Interviewer: One leucine on a loop of our target, a C-type lectin domain-containing protein from Clupeocephala, meets three helices of a 65-residue minibinder.

The target sequence is: LVQMLLWSFVLCKSSALLFCPSHWVPYGGNCYYLVRDKKMWRDALAACHREGGDLASIHNIEEQSFIISQTGYLPTDVLWIGLNDQRNQLLFEWSDHSHVTFTQWLTGEPSHVTNIQEDCVLIRGKVSPVTLIGKWSTNSCSRYRSYICKIPKGMFNQL

The starting binder is: QELSDEQFFARIQRQLQVMPPVEKVFLEKFGKKFGVKDPKKEAPKLSPAQRKEVVDYFRSKPKKQ

Predicted structure:
Amino acid sequence: LVQMLLWSFVLCKSSALLFCPSHWVPYGGNCYYLVRDKKMWRDALAACHREGGDLASIHNIEEQSFIISQTGYLPTDVLWIGLNDQRNQLLFEWSDHSHVTFTQWLTGEPSHVTNIQEDCVLIRGKVSPVTLIGKWSTNSCSRYRSYICKIPKGMFNQL
Amino acid sequence: QELSDEQFFARIQRQLQVMPPVEKVFLEKFGKKFGVKDPKKEAPKLSPAQRKEVVDYFRSKPKKQ
């Protein structure tokens, strides 16, 4: 009984104490970090994995808007995200294996040029007019781009 | 690691909602064959045999590289 009450109390406090590491920006149950060091997609993914997360997946317009407005994103940034069709042509998937239920494609994307393999997806930089900033397009996975990582929030002693 | 046929078909169904090239390819390959004009609405109604044909088709496409 006492043990049961202690566990209940701890679980309640633990849930209230989920946080992000220093310099990561919280949103919902996750933490986001925009990295301006440019990497090929695979290397960006590996870098996010080393932080305990993945290249960001984006599941609704609210999450998209958060990324564009609250992570330090600049209109000149071009950011890898986790979306790609490297495994099955045309069948895009998030690297974190979440379902693809939302997209924000730039008009005409995803492009499918027969002579150029563009299997990885990025958030585009500034495009006029301002309403097109942050739209997604495909790009060669070997291009060097900034990127954004996403990890779940952790316990307060998860350092 | 490898999705079951049912799981793979569910992935295709989700893709049909948000990926115009997937919808286009589906219509080109299966539209007349299955009598489907709107894959977004009609894919859930496909028979198990039709679903397997769709799964086999998309599984058979290799990586582009």

What surrounds that leucine?

Designer: It is target L91, and binder residues F8, R11, Q15, V22 and F58 all contact it. The whole site is made of target loops. Every structure and outcome here is a computed prediction, with no experimental test behind it. Each trial edits the best design so far, which we call the template.

Interviewer: Is P62R bad news for binding?

Designer: No, the prediction is neutral, and the template stays. In the binder's tail, proline grazes target Q89, while arginine grazes R87 and N88. Binder K61 and K63 gain backbone hydrogen bonds to the target, with no evident payoff.

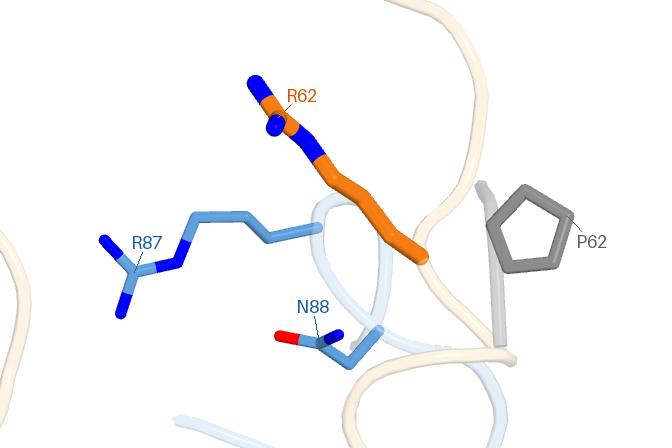
P62R beside target R87 and N88, with the old side chain gray, the new one orange and target residues blue. Each close-up shows one of several predicted models, with close polar atoms joined by dashes; the text goes by what most predictions agree on, which may be fewer bonds.

Interviewer: Is F58R a neutral change?

Designer: No, it's predicted to be detrimental. F58, in helix 4, rests against target L91, and with arginine there the binder has no reliable placement. A charged group is probably a poor partner for that leucine.

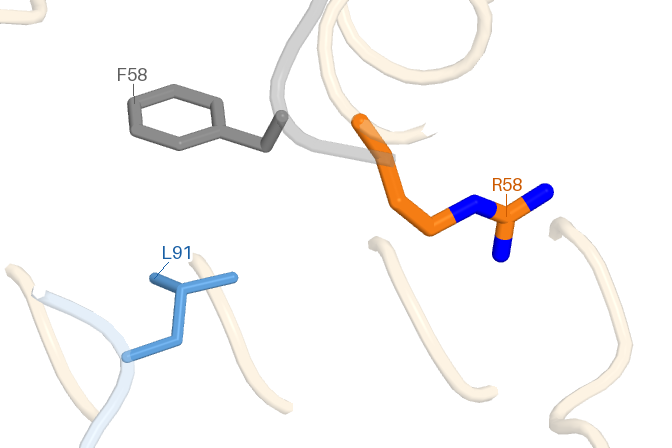
F58R near target L91, with the variant laid onto the template's pose.

Interviewer: What does R14F do to binding?

Designer: It weakens predicted binding. R14, in helix 1, lies against target H99. The variant's pose is uncertain, so I can only suggest that this spot prefers a flexible, polar side chain to a rigid ring.

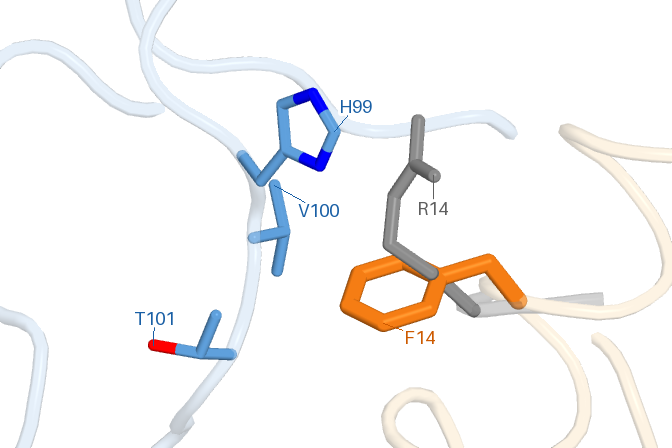
R14F with target H99, V100 and T101.

Interviewer: In your view, is V18I a gain or a loss?

Designer: Seemingly neither; it's a computed wash. The larger side chain in helix 1 trades target T101 and T103 for V100. Binder R14 loses target H99, while R59 and K61 gain hydrogen bonds, so the shifts may cancel. We keep valine.

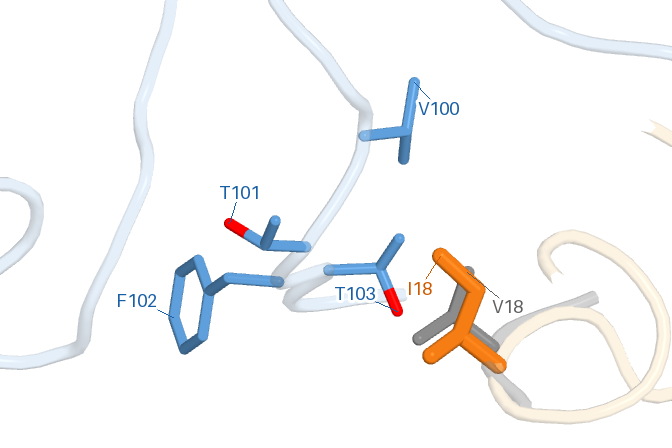
V18I with target V100, T101, F102 and T103.

Interviewer: Frankly, does F8I hurt binding?

Designer: No, it's neutral in this prediction. The ring in helix 1 sits against target N88 and L91, which isoleucine hardly reaches. Binder R11 also loses its hydrogen bond to N88, and V22 its contact with L91. The contacts don't explain why this is tolerated. The template keeps F8.

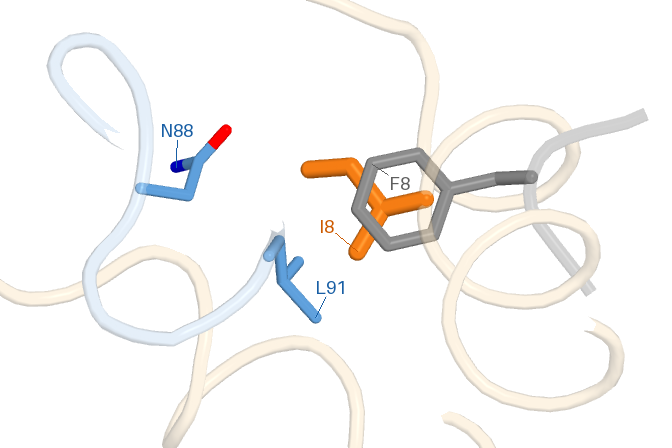
F8I beside target N88 and L91.

Interviewer: Is K61Q neutral as far as binding goes?

Designer: Yes, it's modelled as neutral, and we don't carry it forward. The tail lysine leans on target Q89, whereas glutamine only brushes it. That side-chain contact appears to count for little.

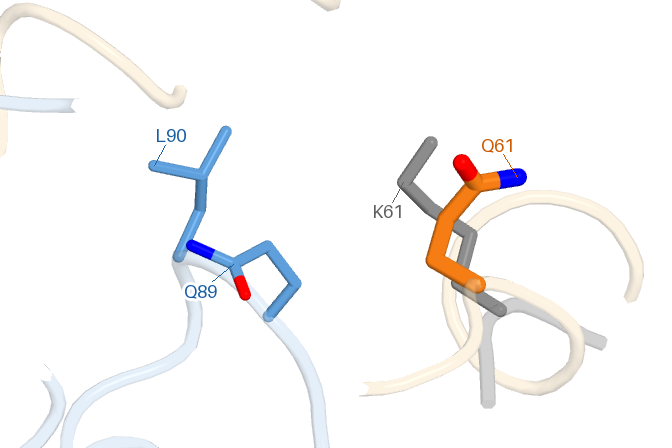
K61Q with target Q89 and L90.

Interviewer: What does Q15N do?

Designer: It strengthens predicted binding and joins the template. Both amides, in helix 1, touch target L91 and hydrogen-bond to the backbone of F92, so the contacts alone don't explain the gain. Asparagine is one carbon shorter and may make the same bond while giving up less flexibility.

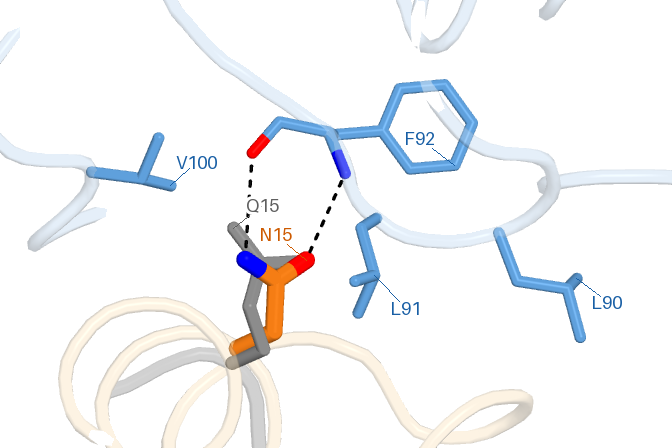
Q15N with target L90, L91, F92 and V100.

Interviewer: Would you call R11W a gain or a loss?

Designer: A large predicted gain, and we keep it. Arginine in helix 1 forms a salt bridge with target E93 and hydrogen bonds to N88 and the L91 backbone, but sits near the positive R87. Tryptophan spreads across R87, N88, L91, F92 and E93 and hydrogen-bonds to the F92 backbone. Binder V18 and F58 also gain backbone hydrogen bonds, to target W105 and N88 respectively. Broad packing and relief from charge repulsion plausibly outweigh the lost salt bridge.

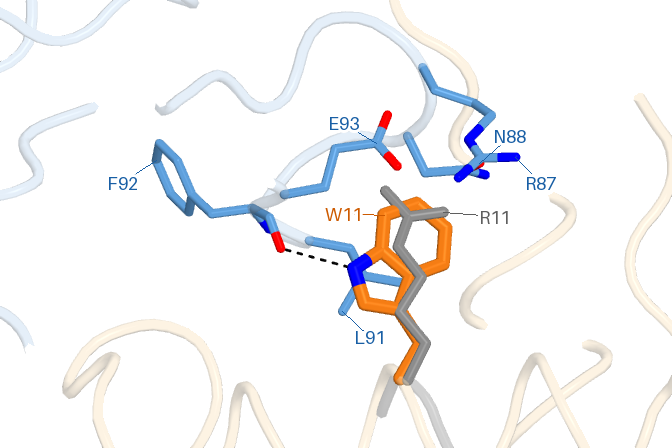
R11W among target R87, N88, L91, F92 and E93.

Interviewer: Is M19I bad news?

Designer: No, good news: computed binding rises, and the template takes the edit. In the loop after helix 1, methionine contacts target L83, F92, T103 and W105. Isoleucine retains F92 and W105 and adds P110, while binder K63 gains a backbone hydrogen bond with target R87. A stiffer, branched side chain may fit this nonpolar patch better.

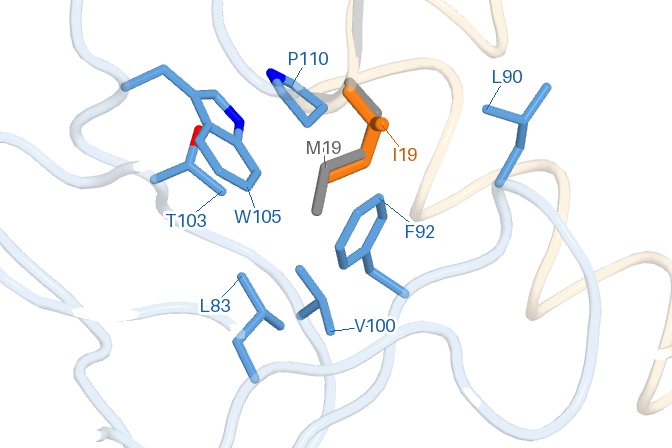
M19I with target residues including L83, F92, T103, W105 and P110.

Interviewer: Is P62A a neutral edit?

Designer: Yes, binding is expected to stay level, so proline remains. It skims target R87, N88 and Q89, and alanine skims the first two, with some reshuffling at binder K61 and K63. Since arginine is also tolerated, this side chain seems to contribute little.

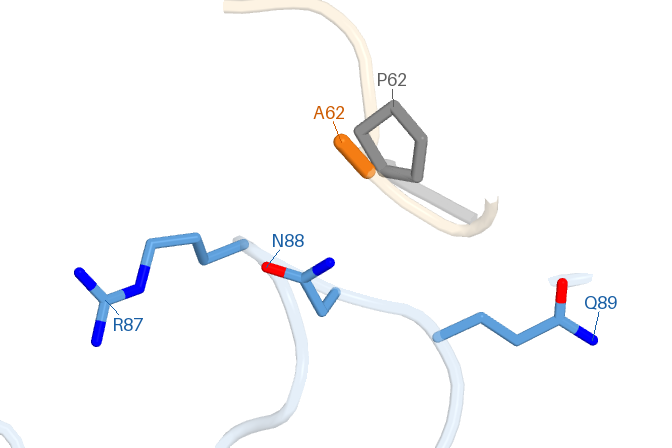
P62A near target R87, N88 and Q89.

Interviewer: How does V22A affect binding?

Designer: It sharply weakens predicted binding. V22, in helix 2, nestles against target L90 and L91, and the alanine variant has no dependable pose. Alanine is probably too small to cover the leucine pair.

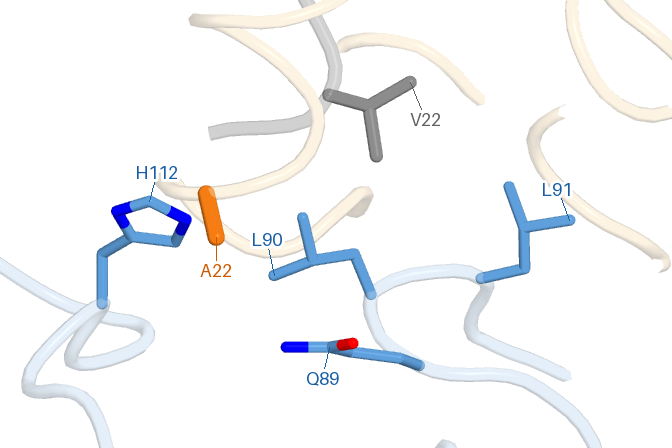
V22A laid onto the template's pose, with target Q89, L90, L91 and H112.

Interviewer: Is W11F a gain or a loss?

Designer: Seemingly a wash in the prediction, so tryptophan stays. Phenylalanine still covers target N88, L91, F92 and E93, but gives up R87 and the hydrogen bond to F92. Binder F58 and K61 lose backbone bonds, while K64 gains salt bridges with target D85 and D119. An aromatic face may matter more than its hydrogen bond, though the tail could be compensating.

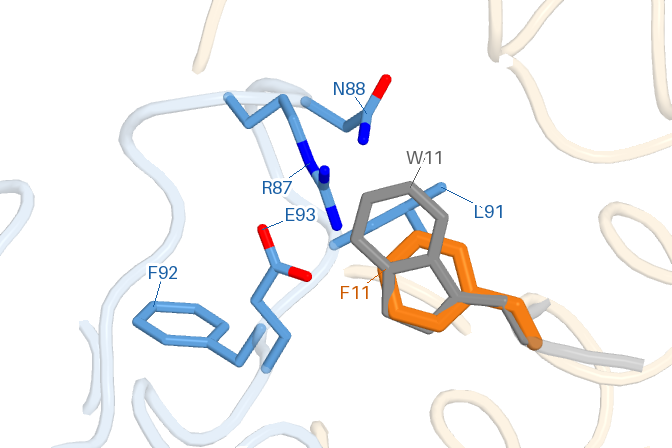
W11F among target R87, N88, L91, F92 and E93.

Interviewer: Does N15I spell trouble for binding?

Designer: Yes, modelled binding suffers badly. Isoleucine still touches target L91 but cannot make asparagine's hydrogen bond to the F92 backbone. Binder F8 and W11 lose contact with N88, and W11 with F92 too. The edit likely leaves a backbone polar group unpaired and unsettles helix 1.

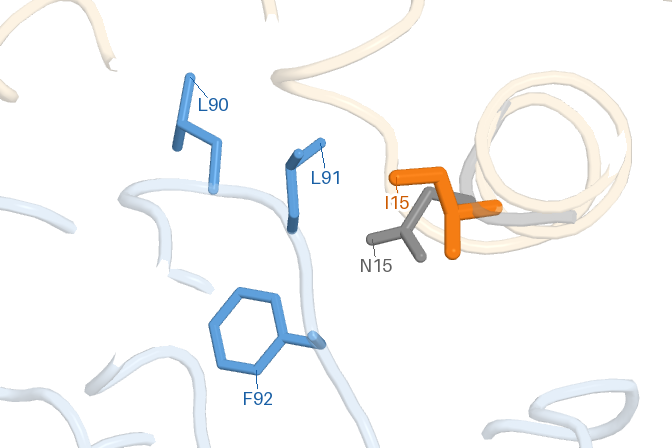
N15I with target L90, L91 and F92.

Interviewer: Is V22M neutral?

Designer: No, it's computed to be detrimental. Methionine keeps target L91 but loses L90, and binder F8, F58 and K61 each lose a contact. With alanine also faring poorly, I infer that this position needs a particular size and shape as well as hydrophobicity.

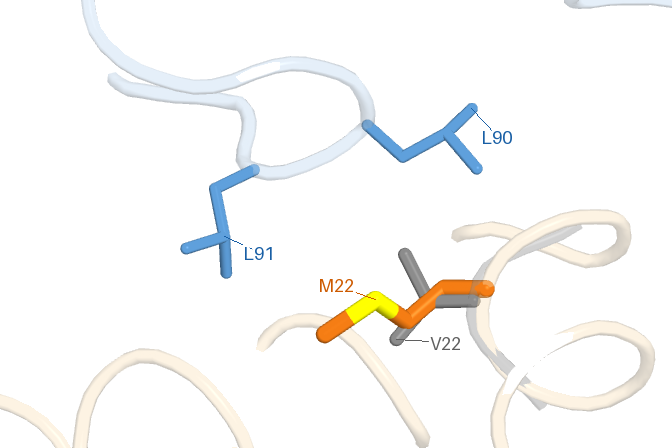
V22M beside target L90 and L91.

Interviewer: What does F8I do on the current template?

Designer: Here it weakens predicted binding. The ring's contacts with target N88 and L91 disappear, and isoleucine finds no lasting replacement. Binder V22 loses L91, and K63 loses its salt bridge with target D85. The same edit is neutral in the starting design, so tolerance can depend on the rest of the binder.

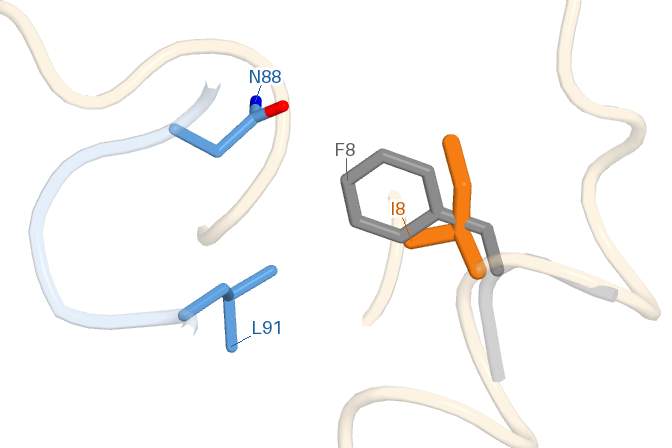
F8I on the current template, beside target N88 and L91.

Interviewer: And is F8M a gain or a loss?

Designer: Neither, by the prediction, and F8 stays. Methionine loses target N88 and only brushes L91, and binder V22 again loses L91. Its unbranched chain may be easier to accommodate in this template than isoleucine.

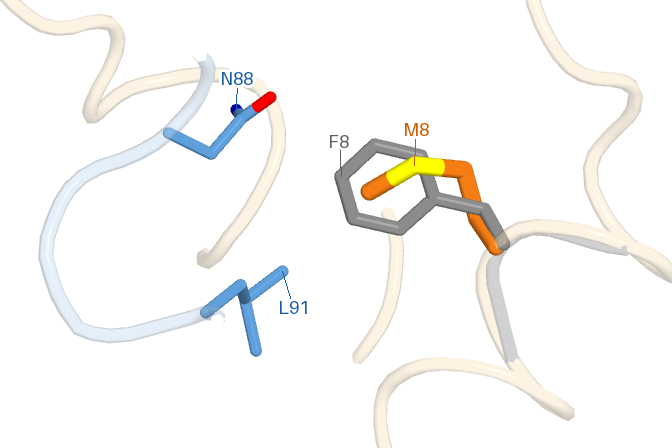
F8M beside target N88 and L91.

Interviewer: Is K63F bad news for binding?

Designer: Yes, binding is predicted to suffer. In the template, this tail lysine lies along target D85 through Q89, forms salt bridges with D85 and D119, and pairs its backbone with R87. Phenylalanine contacts only Q89 and L90, and binder K61 loses its backbone bond with Q89. The positive charge probably holds the tail by the acidic pair.

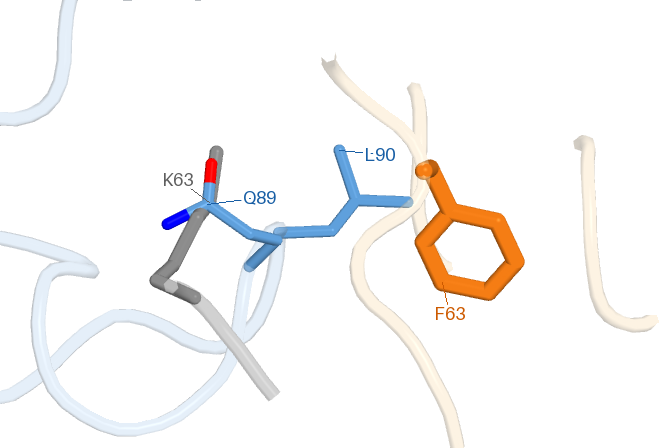
K63F with target Q89 and L90, the old binder laid onto the new pose.

Interviewer: Which design comes out best overall?

Designer: The one carrying R11W+Q15N+M19I. It is predicted to bind far better than the start, with a confidently modelled interface.

Its sequence is: QELSDEQFFAWIQRNLQVIPPVEKVFLEKFGKKFGVKDPKKEAPKLSPAQRKEVVDYFRSKPKKQ

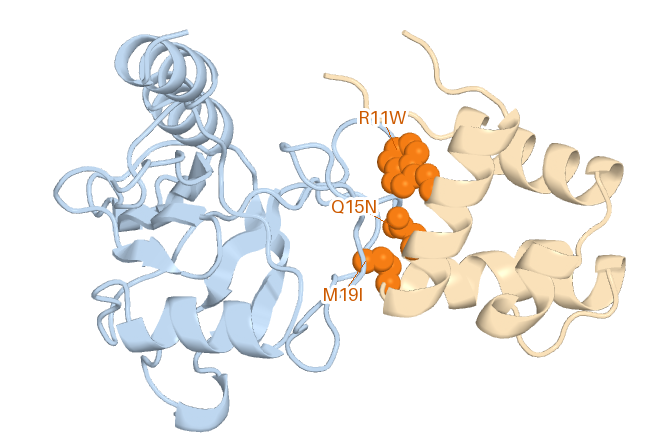
The whole final complex, with the target pale blue, the binder pale orange and the R11W+Q15N+M19I side chains as orange spheres.

Interviewer: So what does this target want from a binder?

Designer: The predictions favor nonpolar cover around target L90 and L91, together with a hydrogen bond to the F92 backbone. On the binder, that means an aromatic ring at 11, a short amide at 15, valine at 22 and phenylalanine at 58, with phenylalanine or methionine at 8. They also favor isoleucine at 19 against target F92, W105 and P110, arginine at 14 beside H99, and lysine at 63 facing D85 and D119. Binder positions 18, 61 and 62 tolerate the edits tried.

They argue against shrinking or lengthening V22, putting arginine at 58, replacing R14 or K63 with phenylalanine, and using isoleucine at 15 or, in the improved binder, at 8.